The target is a winged helix-turn-helix transcriptional regulator from Eubacteriales.

Target sequence: MKHYTLPHQHGQSMSQLVEHIPDSEDFQIIANIFKQLSDPTRIRIFWILCHCEECVINISAMMEMSSPAVAHHLRLLRSSGLIESRREGKETYYRASQSSEAQSLHHMIEQMMDISCIHGNEHHQLPTV

Starting minibinder sequence: SSEKREEAKELLRIILKKALGDDAPKHQKIALDILDELFDENPNGTLEDIARSVLKYIFESIQKGDSDEIFAGMMLLLVVQIVMKLS

Predicted starting complex, target first:
Amino acid sequence: MKHYTLPHQHGQSMSQLVEHIPDSEDFQIIANIFKQLSDPTRIRIFWILCHCEECVINISAMMEMSSPAVAHHLRLLRSSGLIESRREGKETYYRASQSSEAQSLHHMIEQMMDISCIHGNEHHQLPTV
Amino acid sequence: SSEKREEAKELLRIILKKALGDDAPKHQKIALDILDELFDENPNGTLEDIARSVLKYIFESIQKGDSDEIFAGMMLLLVVQIVMKLS
């Protein structure tokens, strides 16, 4: 367990809290997932796939992007475990993973939209770049 | 309240170091600046109030298309949620 000495020790409560923080490896895994999702285009693709299952051609139309550009984002999301794919005939379909990580991230995105709509907006679309 | 702000900032530095190591000073600075802004806006807010403000910040960063702010905001939200769980 790593110990941290804070510059100012006011009753040692911060040092005690730090000792209960999870290991660095767990944080590094989480940070990598967040880094992969922190692209504004990629987070929008993920959000779409939380609500529907789609092929690259349809995602490309929705995003107004080329299929190779969308496929790049899909590979990154899939390698991070945030989306899954299945084949049906000659087509590959993508959807958000049912993993706890993907469900938690979907919930976080919905919370952001709800909070940002507090001042009278009924609906918020994720931003386009 | 400035004393609690500095304690929160030190905890954030420690957690960011665990998560990002020493090679992400830009994201650390962004996250610390966000925390300062949130304390300026909610000097007596609860941890839940802070978490809601961080979520709003992340959404605004998505609208701006700023990947560094999105990432720093997500890391800050993680920190706030850990503190809430341990409290």

All structures and binding effects described here are computed predictions, not experimental findings.

What happens when binder Ile58, which rests against target Met112 from helix 3, is shortened by Ile58Ala? Predicted affinity is far lower, and the parent sequence stays as it is. No reliable bound arrangement emerges, suggesting that alanine is too small to supply the hydrophobic packing needed here.

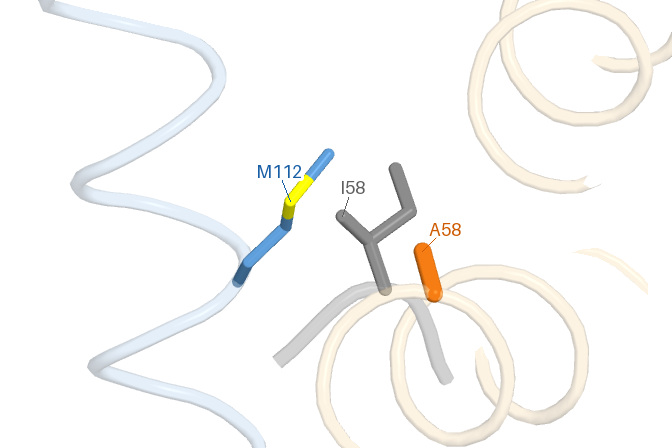
Ile58Ala beside target Met112, with the old side chain gray, the new one orange and the target's residues blue. In every panel, a dashed line is a polar contact in that particular model; the discussion ignores those that don't recur across predictions.

Next door, binder Phe59 touches target Met112, Ser116 and Leu126, so how does Phe59Trp fare? The modelled interface improves, and the change enters the parent sequence. Tryptophan keeps target Met112 and Ser116 and trades Leu126 for Met113. Its broader ring probably covers this methionine-rich surface more fully.

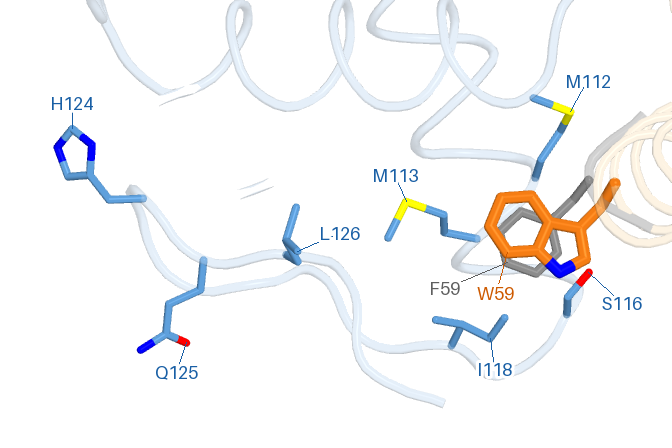
Phe59Trp with target residues including Met112, Met113, Ser116 and Leu126.

What if Glu3Pro, Ile14Gln, Ile62Pro and Leu78Lys come together? Binder Glu3 has no steady partner, Ile14 grazes target Met14, Val18 and Ile21, Ile62 meets target Pro40, Ile43 and Met112, and Leu78 meets target Phe27 and Phe34. The variant ranks far worse and is dropped. It cannot be placed confidently on the target. Proline may disrupt the helices and lysine may bury a charge, but this trial cannot separate the causes.

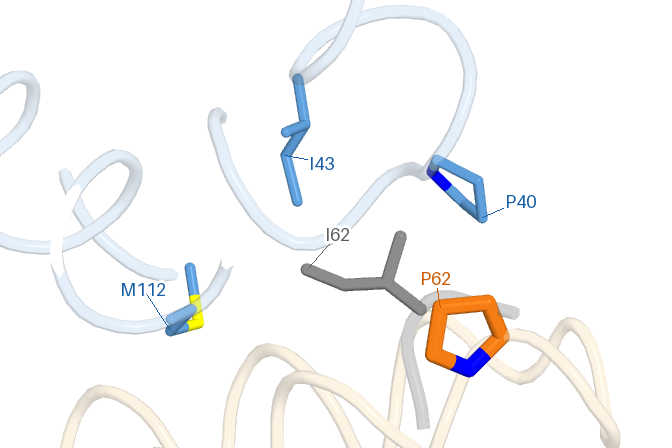
Ile62Pro near target Pro40, Ile43 and Met112, with the variant laid onto the earlier design's pose.

How does the binder respond to Glu3Arg, Phe71Ile, Leu78Ile and Leu86Ile? Its Phe71 lies against target Ala31, Phe34 and Lys35, its Leu78 against target Phe27 and Phe34, and its Leu86 against target Leu17, while Glu3 makes no lasting contact. The set is expected to hurt greatly and is discarded. No dependable complex is modelled. Isoleucine branches close to the backbone and may fit helix 4 poorly, though no single change can be blamed.

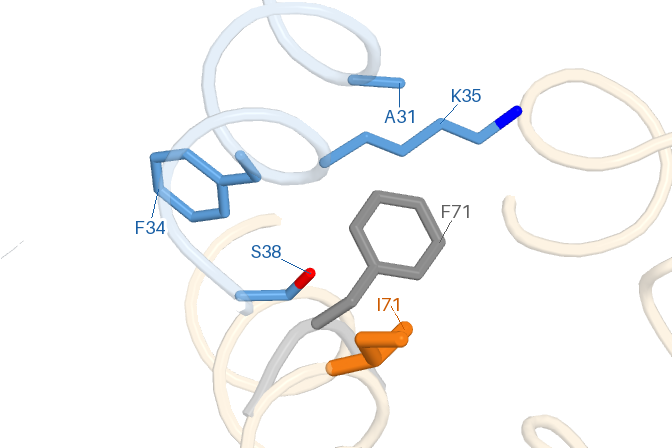
Phe71Ile among target Ala31, Phe34, Lys35 and Ser38.

What does Ala19Ser do in helix 1, where the binder's alanine touches target Phe27? Predicted affinity falls sharply, so alanine stays. Serine still reaches that ring, while contacts shift elsewhere. A hydroxyl may be unwelcome in this nonpolar spot, but the contacts alone do not explain so large a loss.

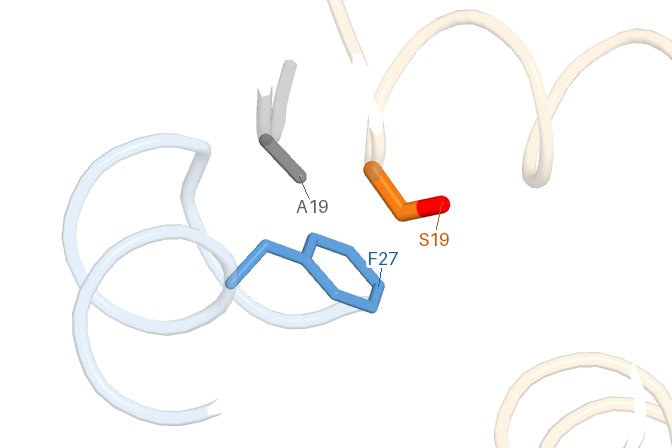
Ala19Ser beside target Phe27, with the old binder laid onto the new pose.

In helix 4, binder Met74 sits against target Phe34, Leu37 and Met108, so what follows from Met74Trp? The change is predicted to be helpful and is carried forward. Tryptophan keeps those partners, adds target Leu105 and Met112, and hydrogen-bonds to the backbone of target Leu37. It seems to fill a roomy hydrophobic pocket while satisfying its ring NH.

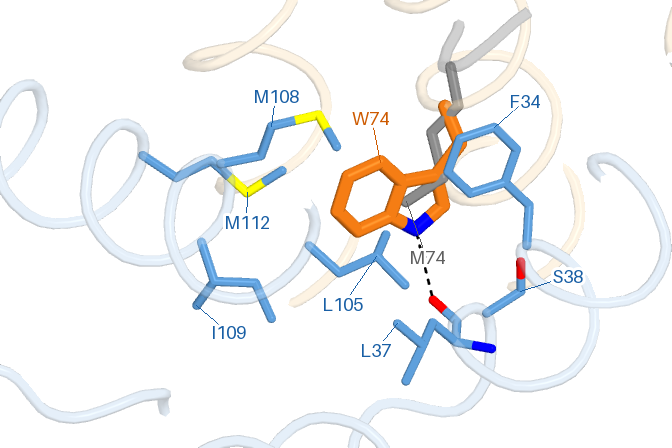
Met74Trp with target residues including Phe34, Leu37, Leu105, Met108 and Met112.

What comes of combining Ala51Glu, Ser61Ala, Leu78Phe and Ser87Asn? Of these binder residues, only Leu78 has steady contacts, now with target Phe27, Ile30 and Phe34. The combination ranks better, and all four changes join the parent sequence. Phe78 keeps the same partners, and the other three still make no steady contact. An aromatic ring may suit the two target phenylalanines, although the gain belongs to the group.

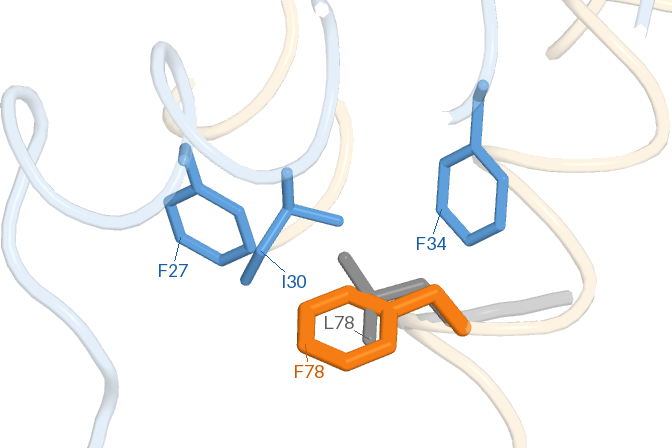
Leu78Phe against target Phe27, Ile30 and Phe34.

Binder Ile15, in helix 1, contacts target Ile21 and Phe27, so where does Ile15Arg lead? The modelled interface deteriorates, and isoleucine is retained. Arginine only brushes target Ile21, and binder Lys18 loses its packing against target Asp23 and Phe27. A long, charged side chain probably matches this greasy patch poorly.

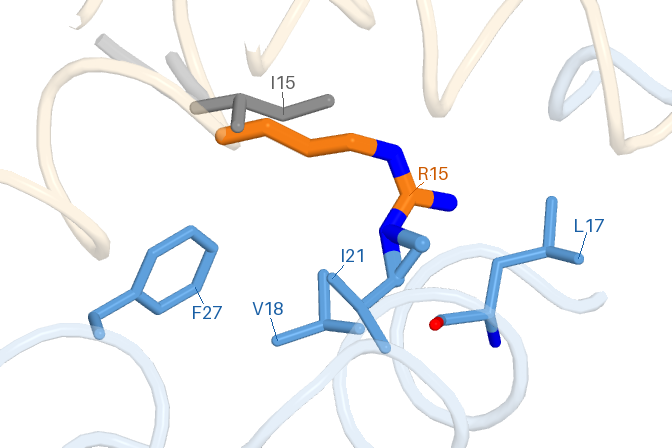
Ile15Arg near target Leu17, Val18, Ile21 and Phe27.

How does Ile82Leu play out in helix 4, where the binder's isoleucine meets target Pro22 and Phe27? It is predicted to be harmless but brings no gain, so the parent sequence stands. Leucine holds target Pro22 and lets go of Phe27, suggesting some tolerance for a similar hydrophobic shape.

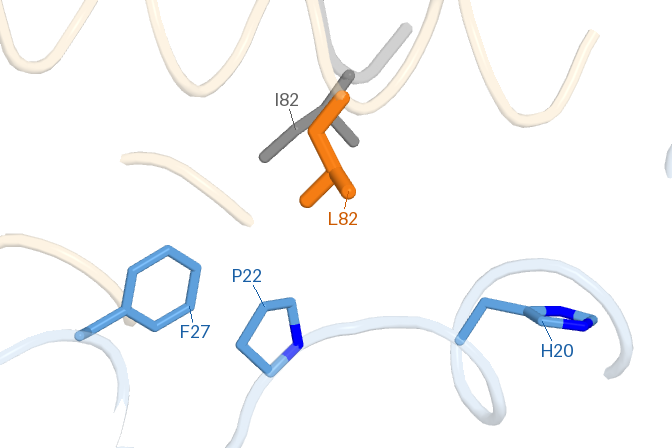
Ile82Leu near target His20, Pro22 and Phe27.

What is the joint effect of Leu11Phe, Ile62Leu, Ser67Gln and Phe78Leu? Binder Leu11 skims target Leu6, Ile62 touches target Ile43 and Pro127, Ser67 hydrogen-bonds to the backbone of target Ser38, and Phe78 covers target Phe27, Ile30 and Phe34. Predicted affinity is lower, and none is kept. Phe11 picks up target Met14, Leu17, Val18 and Ile21, but Gln67 lacks the hydrogen bond and position 78 loses its ring. Such losses may outweigh the added packing, though their shares are unknown.

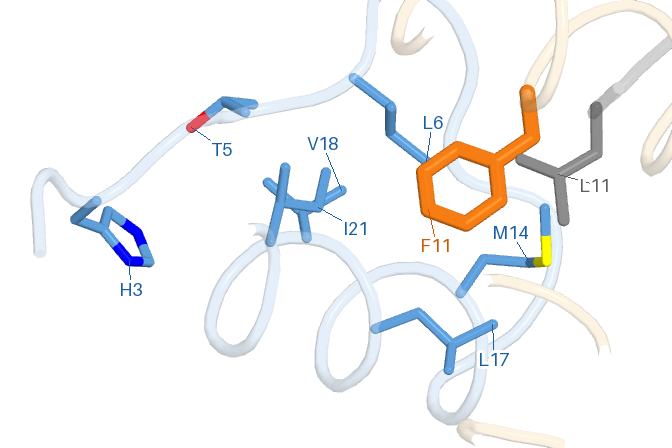
Leu11Phe with target residues including Leu6, Met14, Leu17, Val18 and Ile21.

What about Phe71Gly, Trp74His, Leu77Tyr and Leu86His, all in helix 4? Binder Phe71 and Trp74 both meet target Phe34 and its neighbours, Leu77 touches target Met108, and Leu86 lightly contacts target Pro7, His20 and Ile21. This variant ranks far worse and is set aside. It yields no trustworthy binding geometry, plausibly because much hydrophobic surface disappears at once and glycine loosens the helix.

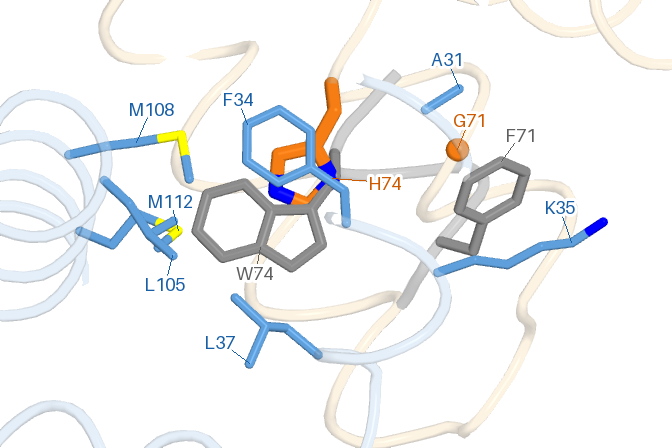
Trp74His and Phe71Gly with target residues including Ala31, Phe34, Leu37 and Met108.

How does Trp74Phe alone compare, given that binder Trp74 spans target Phe34, Leu37, Leu105, Met108, Ile109 and Met112? It is expected to hurt, so tryptophan remains. Phenylalanine gains target Ile43 but loses Leu37, Leu105, Ile109 and the backbone hydrogen bond. Like methionine earlier, it apparently lacks the reach and the NH donor that suit this pocket.

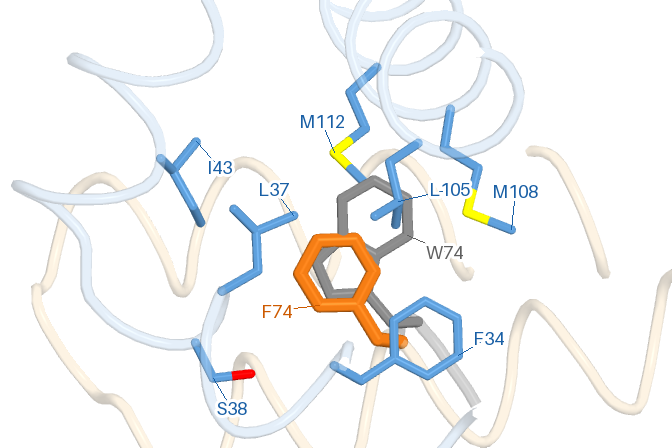
Trp74Phe with target residues including Phe34, Leu37, Ile43, Met108 and Met112.

What happens when Phe71Asn replaces the binder ring lying on target Ala31, Phe34 and Lys35? The design ranks worse, and the parent sequence is unchanged. Asparagine preserves the hydrogen bond from the binder's backbone to target Ser38 but none of the ring's packing, which implies that the packing itself matters.

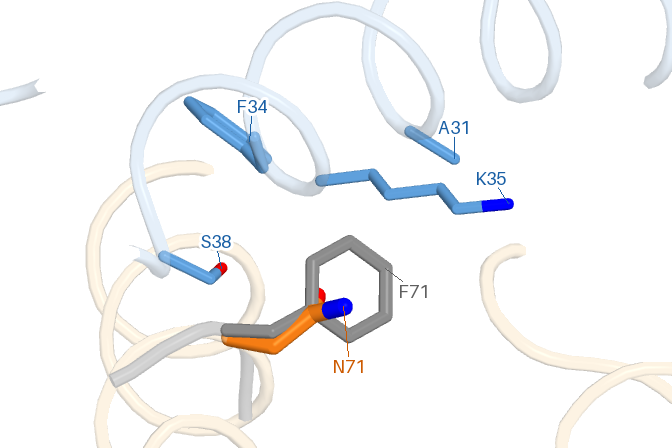
Phe71Asn among target Ala31, Phe34, Lys35 and Ser38.

Binder Met75 also leans on target Ala31 and Phe34, so how does Met75Lys fare? The change is predicted to be harmful and is not adopted. Lysine touches the same residues, so the likely cost is placing a charge against a nonpolar surface.

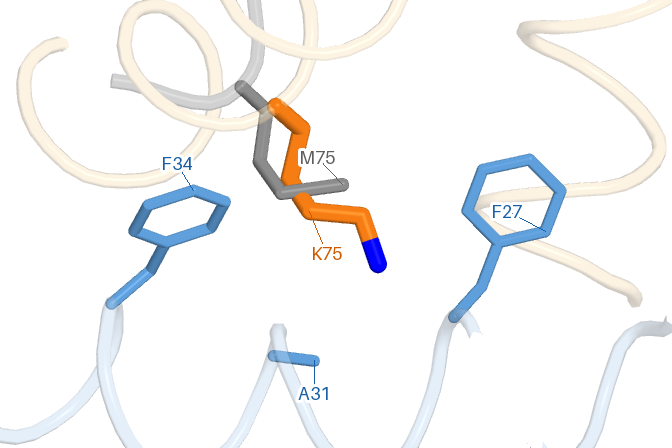
Met75Lys near target Phe27, Ala31 and Phe34.

What results from Trp59Phe, Trp74Met, Met75Phe and Phe78Leu together? Binder Trp59 now packs around target Met112 and Met113 and hydrogen-bonds to target Ser116, while the other three surround target Phe34. The modelled interface deteriorates severely, and the set is rejected. Phe75 adds target Phe27, but both tryptophan hydrogen bonds vanish along with some packing. Undoing earlier gains probably contributes, while the effect of Phe75 itself is unresolved.

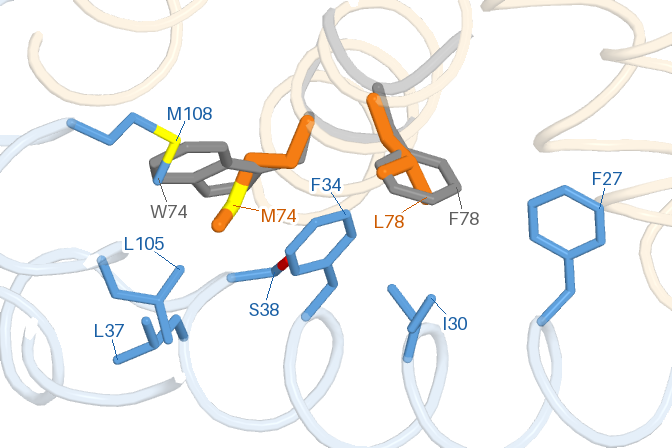
Trp74Met and Phe78Leu with target residues including Phe27, Ile30, Phe34, Leu37 and Met108.

What does Asn87Gly do at the binder's tail, where asparagine has no steady target partner? Predicted affinity is about the same, and asparagine stays. Glycine makes no lasting contact either, as might be expected outside the interface.

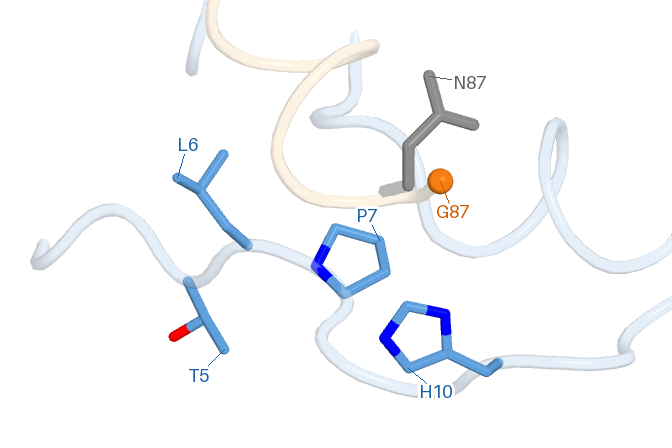
Asn87Gly with target Thr5, Leu6, Pro7 and His10.

The best design overall carries Ala51Glu, Phe59Trp, Ser61Ala, Met74Trp, Leu78Phe and Ser87Asn. It ranks far better than the start, and its interface is predicted with confidence.

Final sequence: SSEKREEAKELLRIILKKALGDDAPKHQKIALDILDELFDENPNGTLEDIERSVLKYIWEAIQKGDSDEIFAGWMLLFVVQIVMKLN

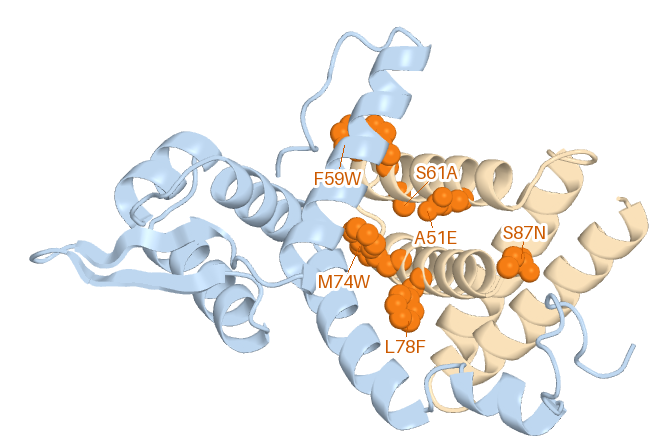
The whole final complex, with the target pale blue, the binder pale orange and the side chains that differ from the start as orange spheres.

Against this target, the predictions favor a broad hydrophobic face with large aromatic side chains. Binder position 74 does best with tryptophan, reaching from target Phe34 to Met112 and hydrogen-bonding to the backbone of target Leu37. Position 59 also favors tryptophan, against target Met112, Met113 and Ser116. Binder Ile58 and Phe71 appear to need their nonpolar bulk. Phenylalanine at 78 and a hydrogen-bonding serine at 67 look worth keeping, though the evidence for both comes from grouped changes.

Around target Phe27, Ala31 and Phe34, the predictions favor keeping binder Ile15, Ala19 and Met75 nonpolar, with some latitude at binder positions 82 and 87. They argue against putting charges or even a small hydroxyl on this patch, against shrinking the main hydrophobic side chains and, less certainly, against prolines within the helices.